Changing a nanobody against a bacterial pyridoxamine 5'-phosphate oxidase N-terminal domain-containing protein

Target sequence: MSDEQASEADSADYEDVTDWWLDEESEEAMLAAQAECTFIWANKEGWPVGVIMSFIWRQGRFWLTASSQRARIAAVRRDPRVCIVVTSTGAAGVPQRQTVTYKGICRLHDDDETKVWFYPELAAALHDGEDMQRHFARFLDSPRRVILEVEPTQRISFDGTKQSTATAAWIEGSR

Starting nanobody, numbered sequentially along the chain: QVQLQESGGGLVQPGGSLRLSCAASGTIDPGDPMGWYRQAPGKERELVASILGTGATDYAESVEGRFTISRDNVKNTLYLQMNSLKPEDTAMYYCRDFDDSSWGQGTQVTVSS

Folding the sequences together gives this model.
Amino acid sequence: MSDEQASEADSADYEDVTDWWLDEESEEAMLAAQAECTFIWANKEGWPVGVIMSFIWRQGRFWLTASSQRARIAAVRRDPRVCIVVTSTGAAGVPQRQTVTYKGICRLHDDDETKVWFYPELAAALHDGEDMQRHFARFLDSPRRVILEVEPTQRISFDGTKQSTATAAWIEGSR
Amino acid sequence: QVQLQESGGGLVQPGGSLRLSCAASGTIDPGDPMGWYRQAPGKERELVASILGTGATDYAESVEGRFTISRDNVKNTLYLQMNSLKPEDTAMYYCRDFDDSSWGQGTQVTVSS
Repeated sequence: MSDEQASEADSADYEDVTDWWLDEESEEAMLAAQAECTFIWANKEGWPVGVIMSFIWRQGRFWLTASSQRARIAAVRRDPRVCIVVTSTGAAGVPQRQTVTYKGICRLHDDDETKVWFYPELAAALHDGEDMQRHFARFLDSPRRVILEVEPTQRISFDGTKQSTATAAWIEGSR
Repeated sequence: QVQLQESGGGLVQPGGSLRLSCAASGTIDPGDPMGWYRQAPGKERELVASILGTGATDYAESVEGRFTISRDNVKNTLYLQMNSLKPEDTAMYYCRDFDDSSWGQGTQVTVSS
């Protein structure tokens, strides 16, 4: 046991990202604390294009919104495969230098049943105060707005704090 | 991909008026909902006025009756007319298309005697 742990520590490659993945609790904490992500789709020519979008993480899925006039909406109607990147940057109460990348399948919603819960929940995630939340929910409720639901199918995560700890241990061990 | 540039802020006494402008670097679809946000020091940004894709306008209770949002599609410009200004209206003001999460530099409004 000790010899195997010492050998593994001595040979640890701080560039091997599989050793630095984000555990489930840290991932859930980051997703609950963060409100913005990079949403990436493939355009008609196959190029990846990304924008920053607000989201909520609910029951294992990302929920976002945009006007149906946006190119990203036409793109996901054509090909529902998307990529979402979330980082800890700017998220209060979570360790820094964490990231998660998800491949996922996007579904679009424009029905009142989805809107009735989504707009208030998004408003509550982004704004304090009932008056502000109601105003924002009304702002969202326009004729051309659609809601995006992304079901994650694959993930790649990274915890920069684990990498920094391993690098410090390696430097100390080399002295 | 549209860049928005705010202007028209300044120092004004309580009860005064200012007109804010938001110039767009590209064409804004007239059907896109647009809004004016403000952020006071130490507070979250808040949406104070919006113009919906239908052309209908909506306002936060704190500014209703005093602020008027409008859009000039020929000039590709969004406006906020602010009347009867109060010290609590002091903030950095931003215009925004919500679907893009970029924020510009904003324009400062200071209401002080």

All structures and binding effects described here were computed, and only experiments could confirm them.

Step 1. Introduced into this binder, D58F in CDR2 was predicted to be a probable setback for binding. D58 had rested against target H135 and formed a salt bridge with target R138. The phenylalanine kept H135 and reached target M132, but could not pair with the arginine, and binder D32 lost its hydrogen bond to target Q69. In this setting the extra packing apparently did not cover the losses. The starting design remained the parent sequence.

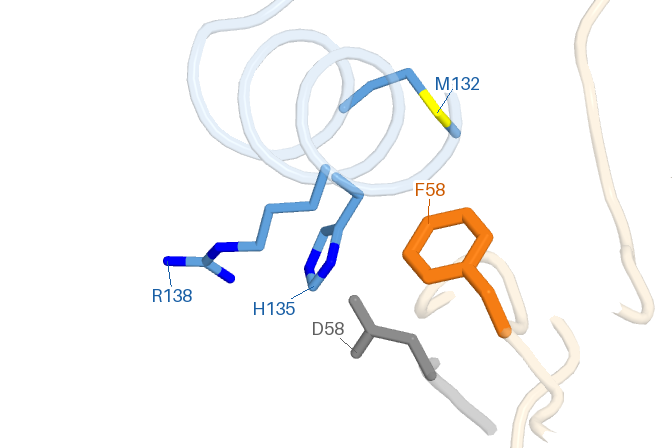
D58F near target M132, H135 and R138, with the old side chain gray, the new one orange and target residues blue. Throughout, dashed lines are the polar contacts of just the one model drawn; the text follows the consensus of the predictions, so the two can differ.

Step 2. The CDR1 pair P30S/P33L gave a predicted affinity that was improved. P33 had touched only target F139, whereas leucine lay against both F136 and F139, a good chemical match for these aromatic helix residues. Position 30 went from no stable contact to grazing the target loop around R70. The binder also shifted, and its D32 traded target Q69 and R70 for a hydrogen bond to S142 and a salt bridge with R145. This step alone could not apportion the credit. Both changes entered the parent sequence.

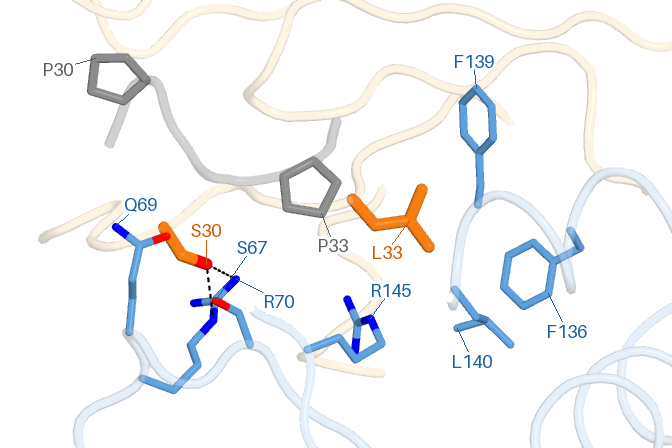
P30S/P33L with target S67, Q69, R70, F136, F139, L140 and R145.

Step 3. For S50T in CDR2, the predicted affinity was essentially unaltered. Serine had contacted target F139, and threonine, larger by a methyl group, also reached F136. The added contact brought no clear benefit, so S50 stayed.

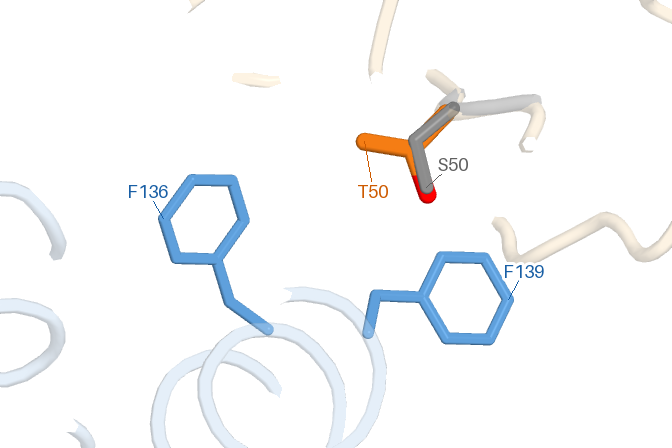
S50T beside target F136 and F139.

Step 4. With the reversion S30P, the modelled hold of the binder on the target was about the same. Serine had brushed target S67, Q69 and R70, and proline brushed only R70. Because this variant differed from the start by P33L alone, it pointed to the leucine as the source of the gain in step 2. The parent sequence kept S30.

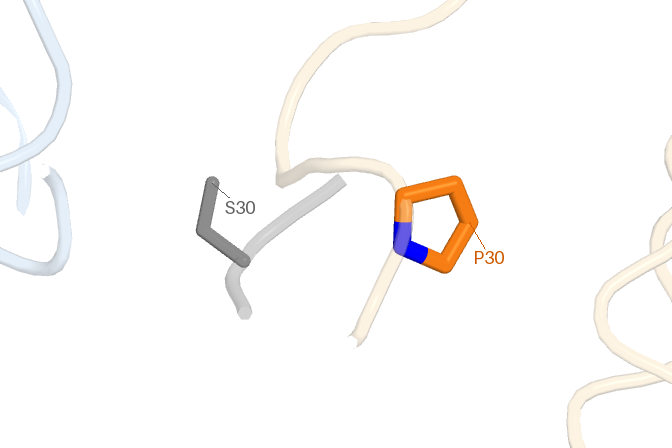
S30P, with the old binder overlaid on the new pose and no target residue near enough to draw.

Step 5. D99I in CDR3 was predicted to be a large setback for binding. D99 had formed salt bridges with target R70 and R145, hydrogen-bonded to the backbone of S67, and used its own backbone to bond to R72. With isoleucine, no reliable binding arrangement emerged. A hydrocarbon side chain cannot balance two arginines or accept a hydrogen bond, which probably explained the result. D99 was retained.

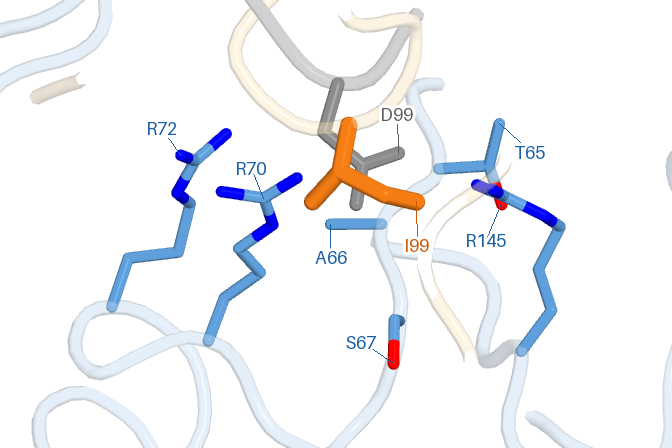
D99I overlaid on the earlier design's pose, among target T65, A66, S67, R70, R72 and R145.

Step 6. D99E gave a computed affinity that was severely compromised. Glutamate preserved the negative charge, yet again the binder could not be placed with confidence. Charge alone was therefore insufficient. The likely inference was that aspartate's shorter reach set its carboxylate just where target R70, R145 and the S67 backbone could all meet it. The change was discarded.

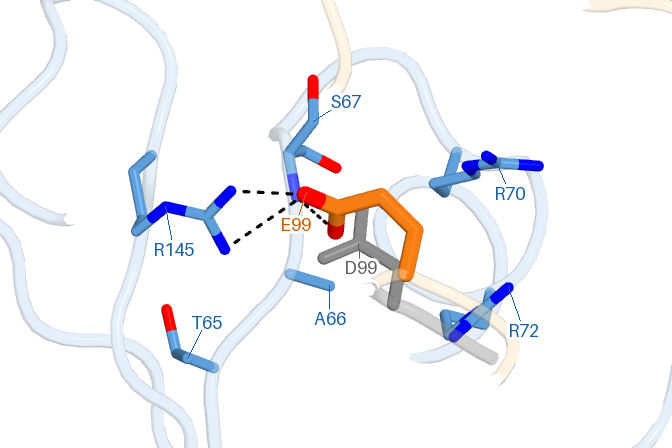
D99E among target T65, A66, S67, R70, R72 and R145.

Step 7. Predicted affinity after S30W was about the same. The serine's glancing contacts gave way to a tryptophan with no lasting target partner, although binder D29 now touched target Q69. Since proline, serine and tryptophan all fared alike, this CDR1 side chain seemed to lie outside the working interface. S30 stayed.

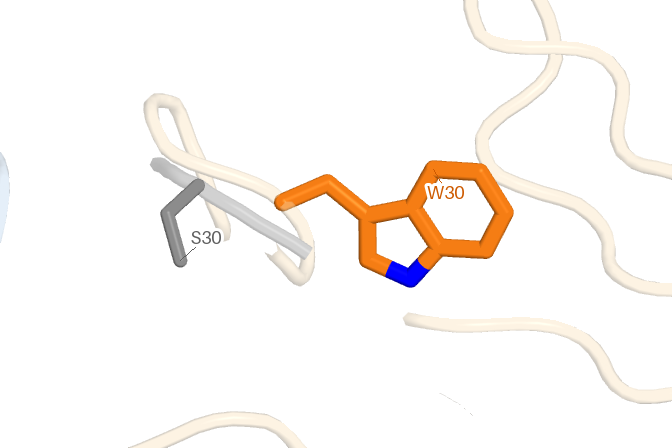
S30W, with the old binder overlaid on the new pose and no target residue within drawing range.

Step 8. With A56G/F98Y, the binder's predicted hold loosened. Position 56 in CDR2 only skimmed target F139 before and after. In CDR3, tyrosine met the same target residues as phenylalanine had: L122, L126, F136 and L140. Elsewhere, the salt bridge from binder D32 to target R145 disappeared, as did the contact from binder L47 to target F136. A hydroxyl may have been unwelcome in so nonpolar a pocket, or glycine may have made CDR2 too flexible, but the two effects were not separated. Neither change was kept.

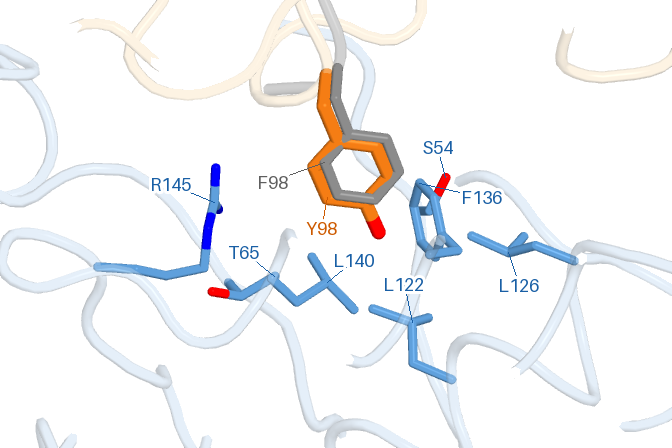
F98Y with target S54, T65, L122, L126, F136, L140 and R145.

Step 9. Introduced into this binder, F98I was predicted to be neutral for binding. The smaller isoleucine kept target F136 but gave up L122, L126 and L140. Binder L33 picked up target L140, perhaps making up for part of the loss. The pocket evidently did not require an aromatic ring, though F98 remained in the parent sequence.

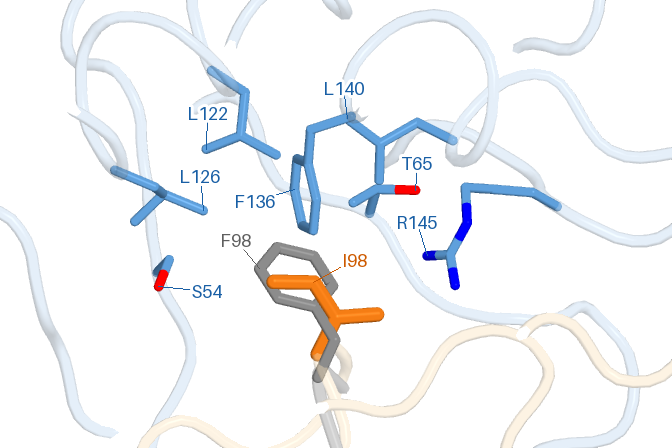
F98I with target S54, T65, L122, L126, F136, L140 and R145.

Step 10. L33F/S101T gave a predicted affinity that was compromised. F33 kept target F136 and F139 and added L140. In CDR3, S101 had lain along a target strand, bonding backbone to backbone with I52. Threonine preserved that pairing but lost the hydrogen bonds to target S54 and the contact with E36. Binder D32 also lost its salt bridge with target R145. Either bulkier side chain could have disturbed these polar contacts, and both changes were dropped.

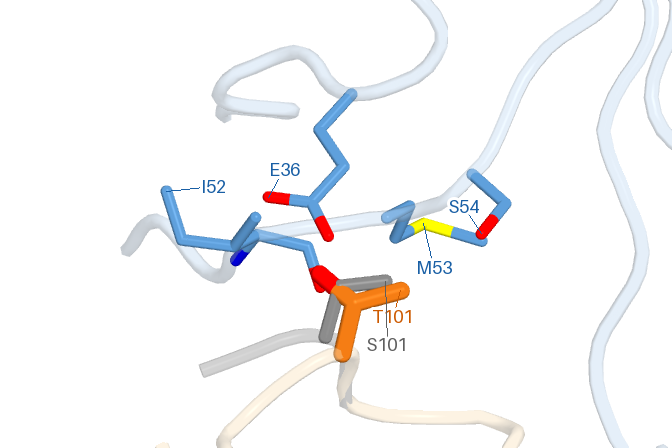
S101T beside target E36, I52, M53 and S54.

Step 11. For F98W, the computed affinity fell sharply. Phenylalanine had nestled among target L122, L126, F136 and L140, whereas the tryptophan variant yielded no trustworthy pose. Given that isoleucine had been tolerated, the double ring was plausibly too large to sit there without disturbing the interface. F98 stayed.

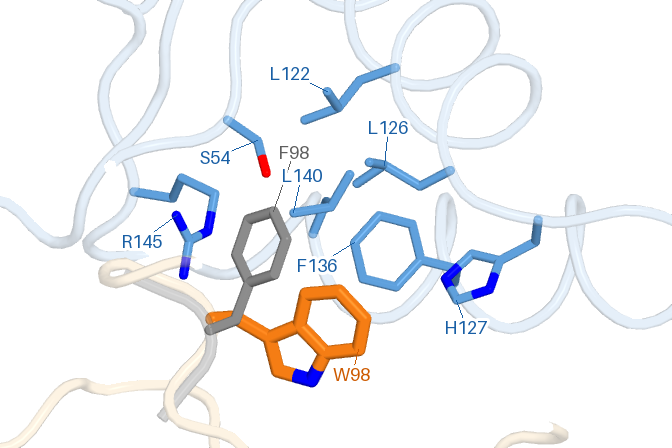
F98W with target S54, L122, L126, H127, F136, L140 and R145.

Step 12. With F98V, the modelled hold was essentially unchanged. Like isoleucine, valine kept only target F136, while binder L33 again reached target L140. Underfilling this pocket with a nonpolar residue appeared much safer than overfilling it. The parent sequence still carried F98.

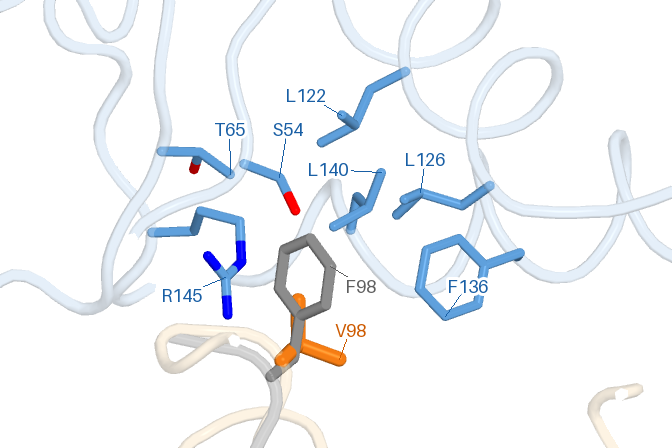
F98V with target S54, T65, L122, L126, F136, L140 and R145.

Step 13. D58F, now on the parent sequence containing P30S/P33L, was a predicted improvement for binding. The change removed a hydrogen bond to target H135 and the salt bridge with R138, but the ring lay across target M132, H135 and F139. In step 1 it had not reached F139. The pose adopted in step 2 may have let it cover enough of the helix to repay the lost polar bonds, a reminder that a change's value depends on its background. F58 was carried forward.

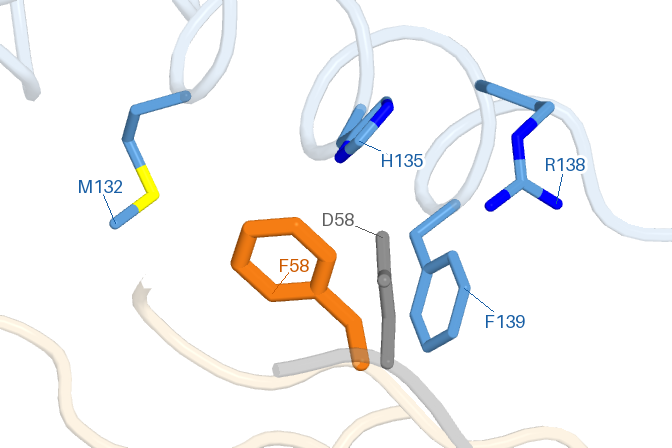
D58F with target M132, H135, R138 and F139.

Step 14. F98W/S101T gave a predicted affinity that was greatly compromised. Tryptophan kept target F136 and L140, lost L126, and pressed against T65, L122 and R145, the last a partner of binder D99. T101 stayed on target I52 but lost the backbone-to-backbone bond. Tryptophan alone had been very damaging in step 11, making it the stronger suspect, although threonine could have contributed. Neither was adopted.

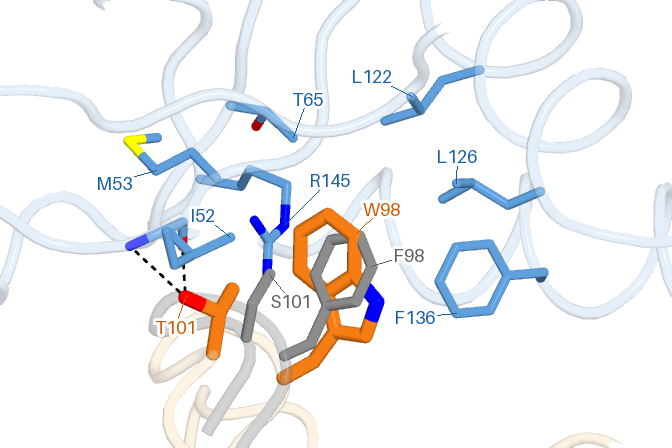
F98W/S101T with target I52, M53, T65, L122, L126, F136 and R145.

Step 15. Predicted affinity after I51K in CDR2 was lower. Both residues made only marginal contact with target F139, so the contacts did not explain the decline. This position usually points into a nanobody's core, where a charged lysine might unsettle the loop. I51 was retained.

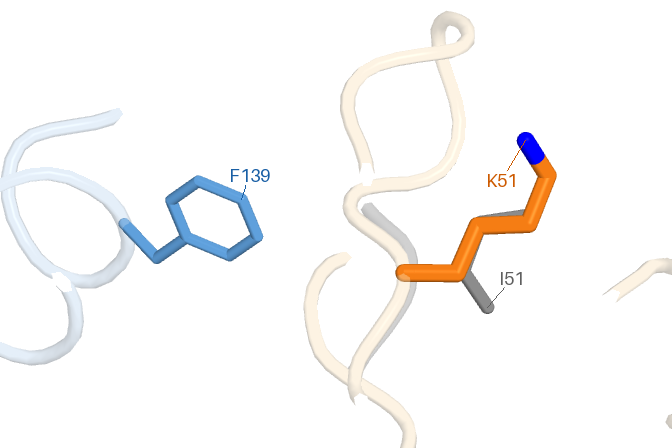
I51K near target F139.

Step 16. With I51V, the binder's predicted hold stayed about the same. Valine, like isoleucine, scarcely met target F139. Tolerance of another branched hydrophobic residue, but not of lysine, was consistent with a supporting role inside the binder. The parent sequence was left as it was.

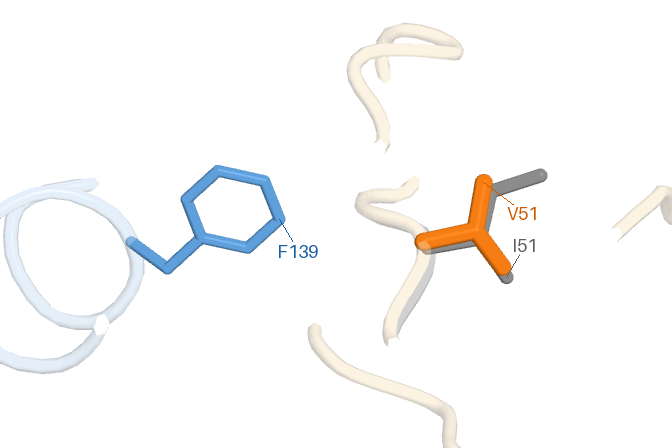
I51V near target F139.

Step 17. Introduced into this binder, S50D was a predicted improvement for binding. Aspartate kept the serine's contact with target F139 and added a hydrogen bond to H135, which had lost such a partner when binder D58 was replaced. Binder S101 also gained a hydrogen bond to target E36, while binder L47 left target F136. Since threonine's extra packing had done little in step 3, the carboxylate's bond to histidine was a plausible source of the gain. D50 joined the parent sequence.

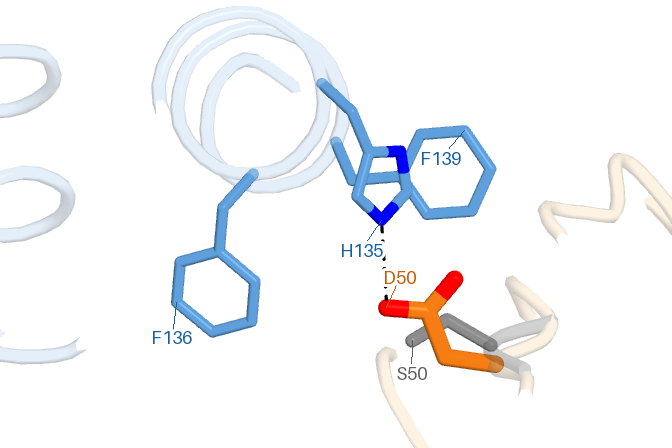
S50D beside target H135, F136 and F139.

The best design combined P30S/P33L/S50D/D58F. It was predicted to bind far better than the starting nanobody, with a confidently modelled interface.

Final sequence: QVQLQESGGGLVQPGGSLRLSCAASGTIDSGDLMGWYRQAPGKERELVADILGTGATFYAESVEGRFTISRDNVKNTLYLQMNSLKPEDTAMYYCRDFDDSSWGQGTQVTVSS

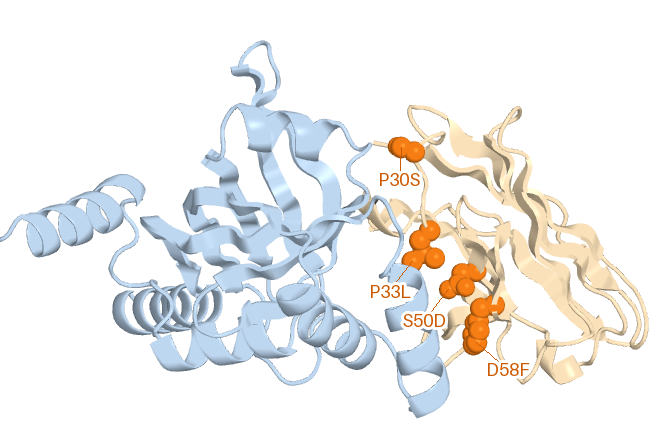
The final complex, with the target pale blue, the binder pale orange and side chains that differ from the start as orange spheres.

The predictions favored a binder that served two chemically different parts of this target. At the basic patch, aspartate at binder position 99 bridged target R70 and R145, and neither isoleucine nor glutamate could replace it. Binder D32, D97 and D100 supplied further salt bridges to target R145, R70 and R72, while binder S101 paired with the target strand at I52.

On the target's helical surface, the predictions favored moderate hydrophobic bulk: binder L33 against F136 and F139, binder F58 across M132, H135 and F139 once the CDR1 changes were present, and phenylalanine, isoleucine or valine at binder position 98. Aspartate at binder position 50 provided a hydrogen-bond partner for target H135, position 51 preferred a branched hydrophobic residue, and position 30 was permissive. The clearest things to avoid were replacing D99, tryptophan at 98 and lysine at 51. A56G, F98Y, L33F and S101T appeared only in unfavorable pairs, so their individual effects remained uncertain.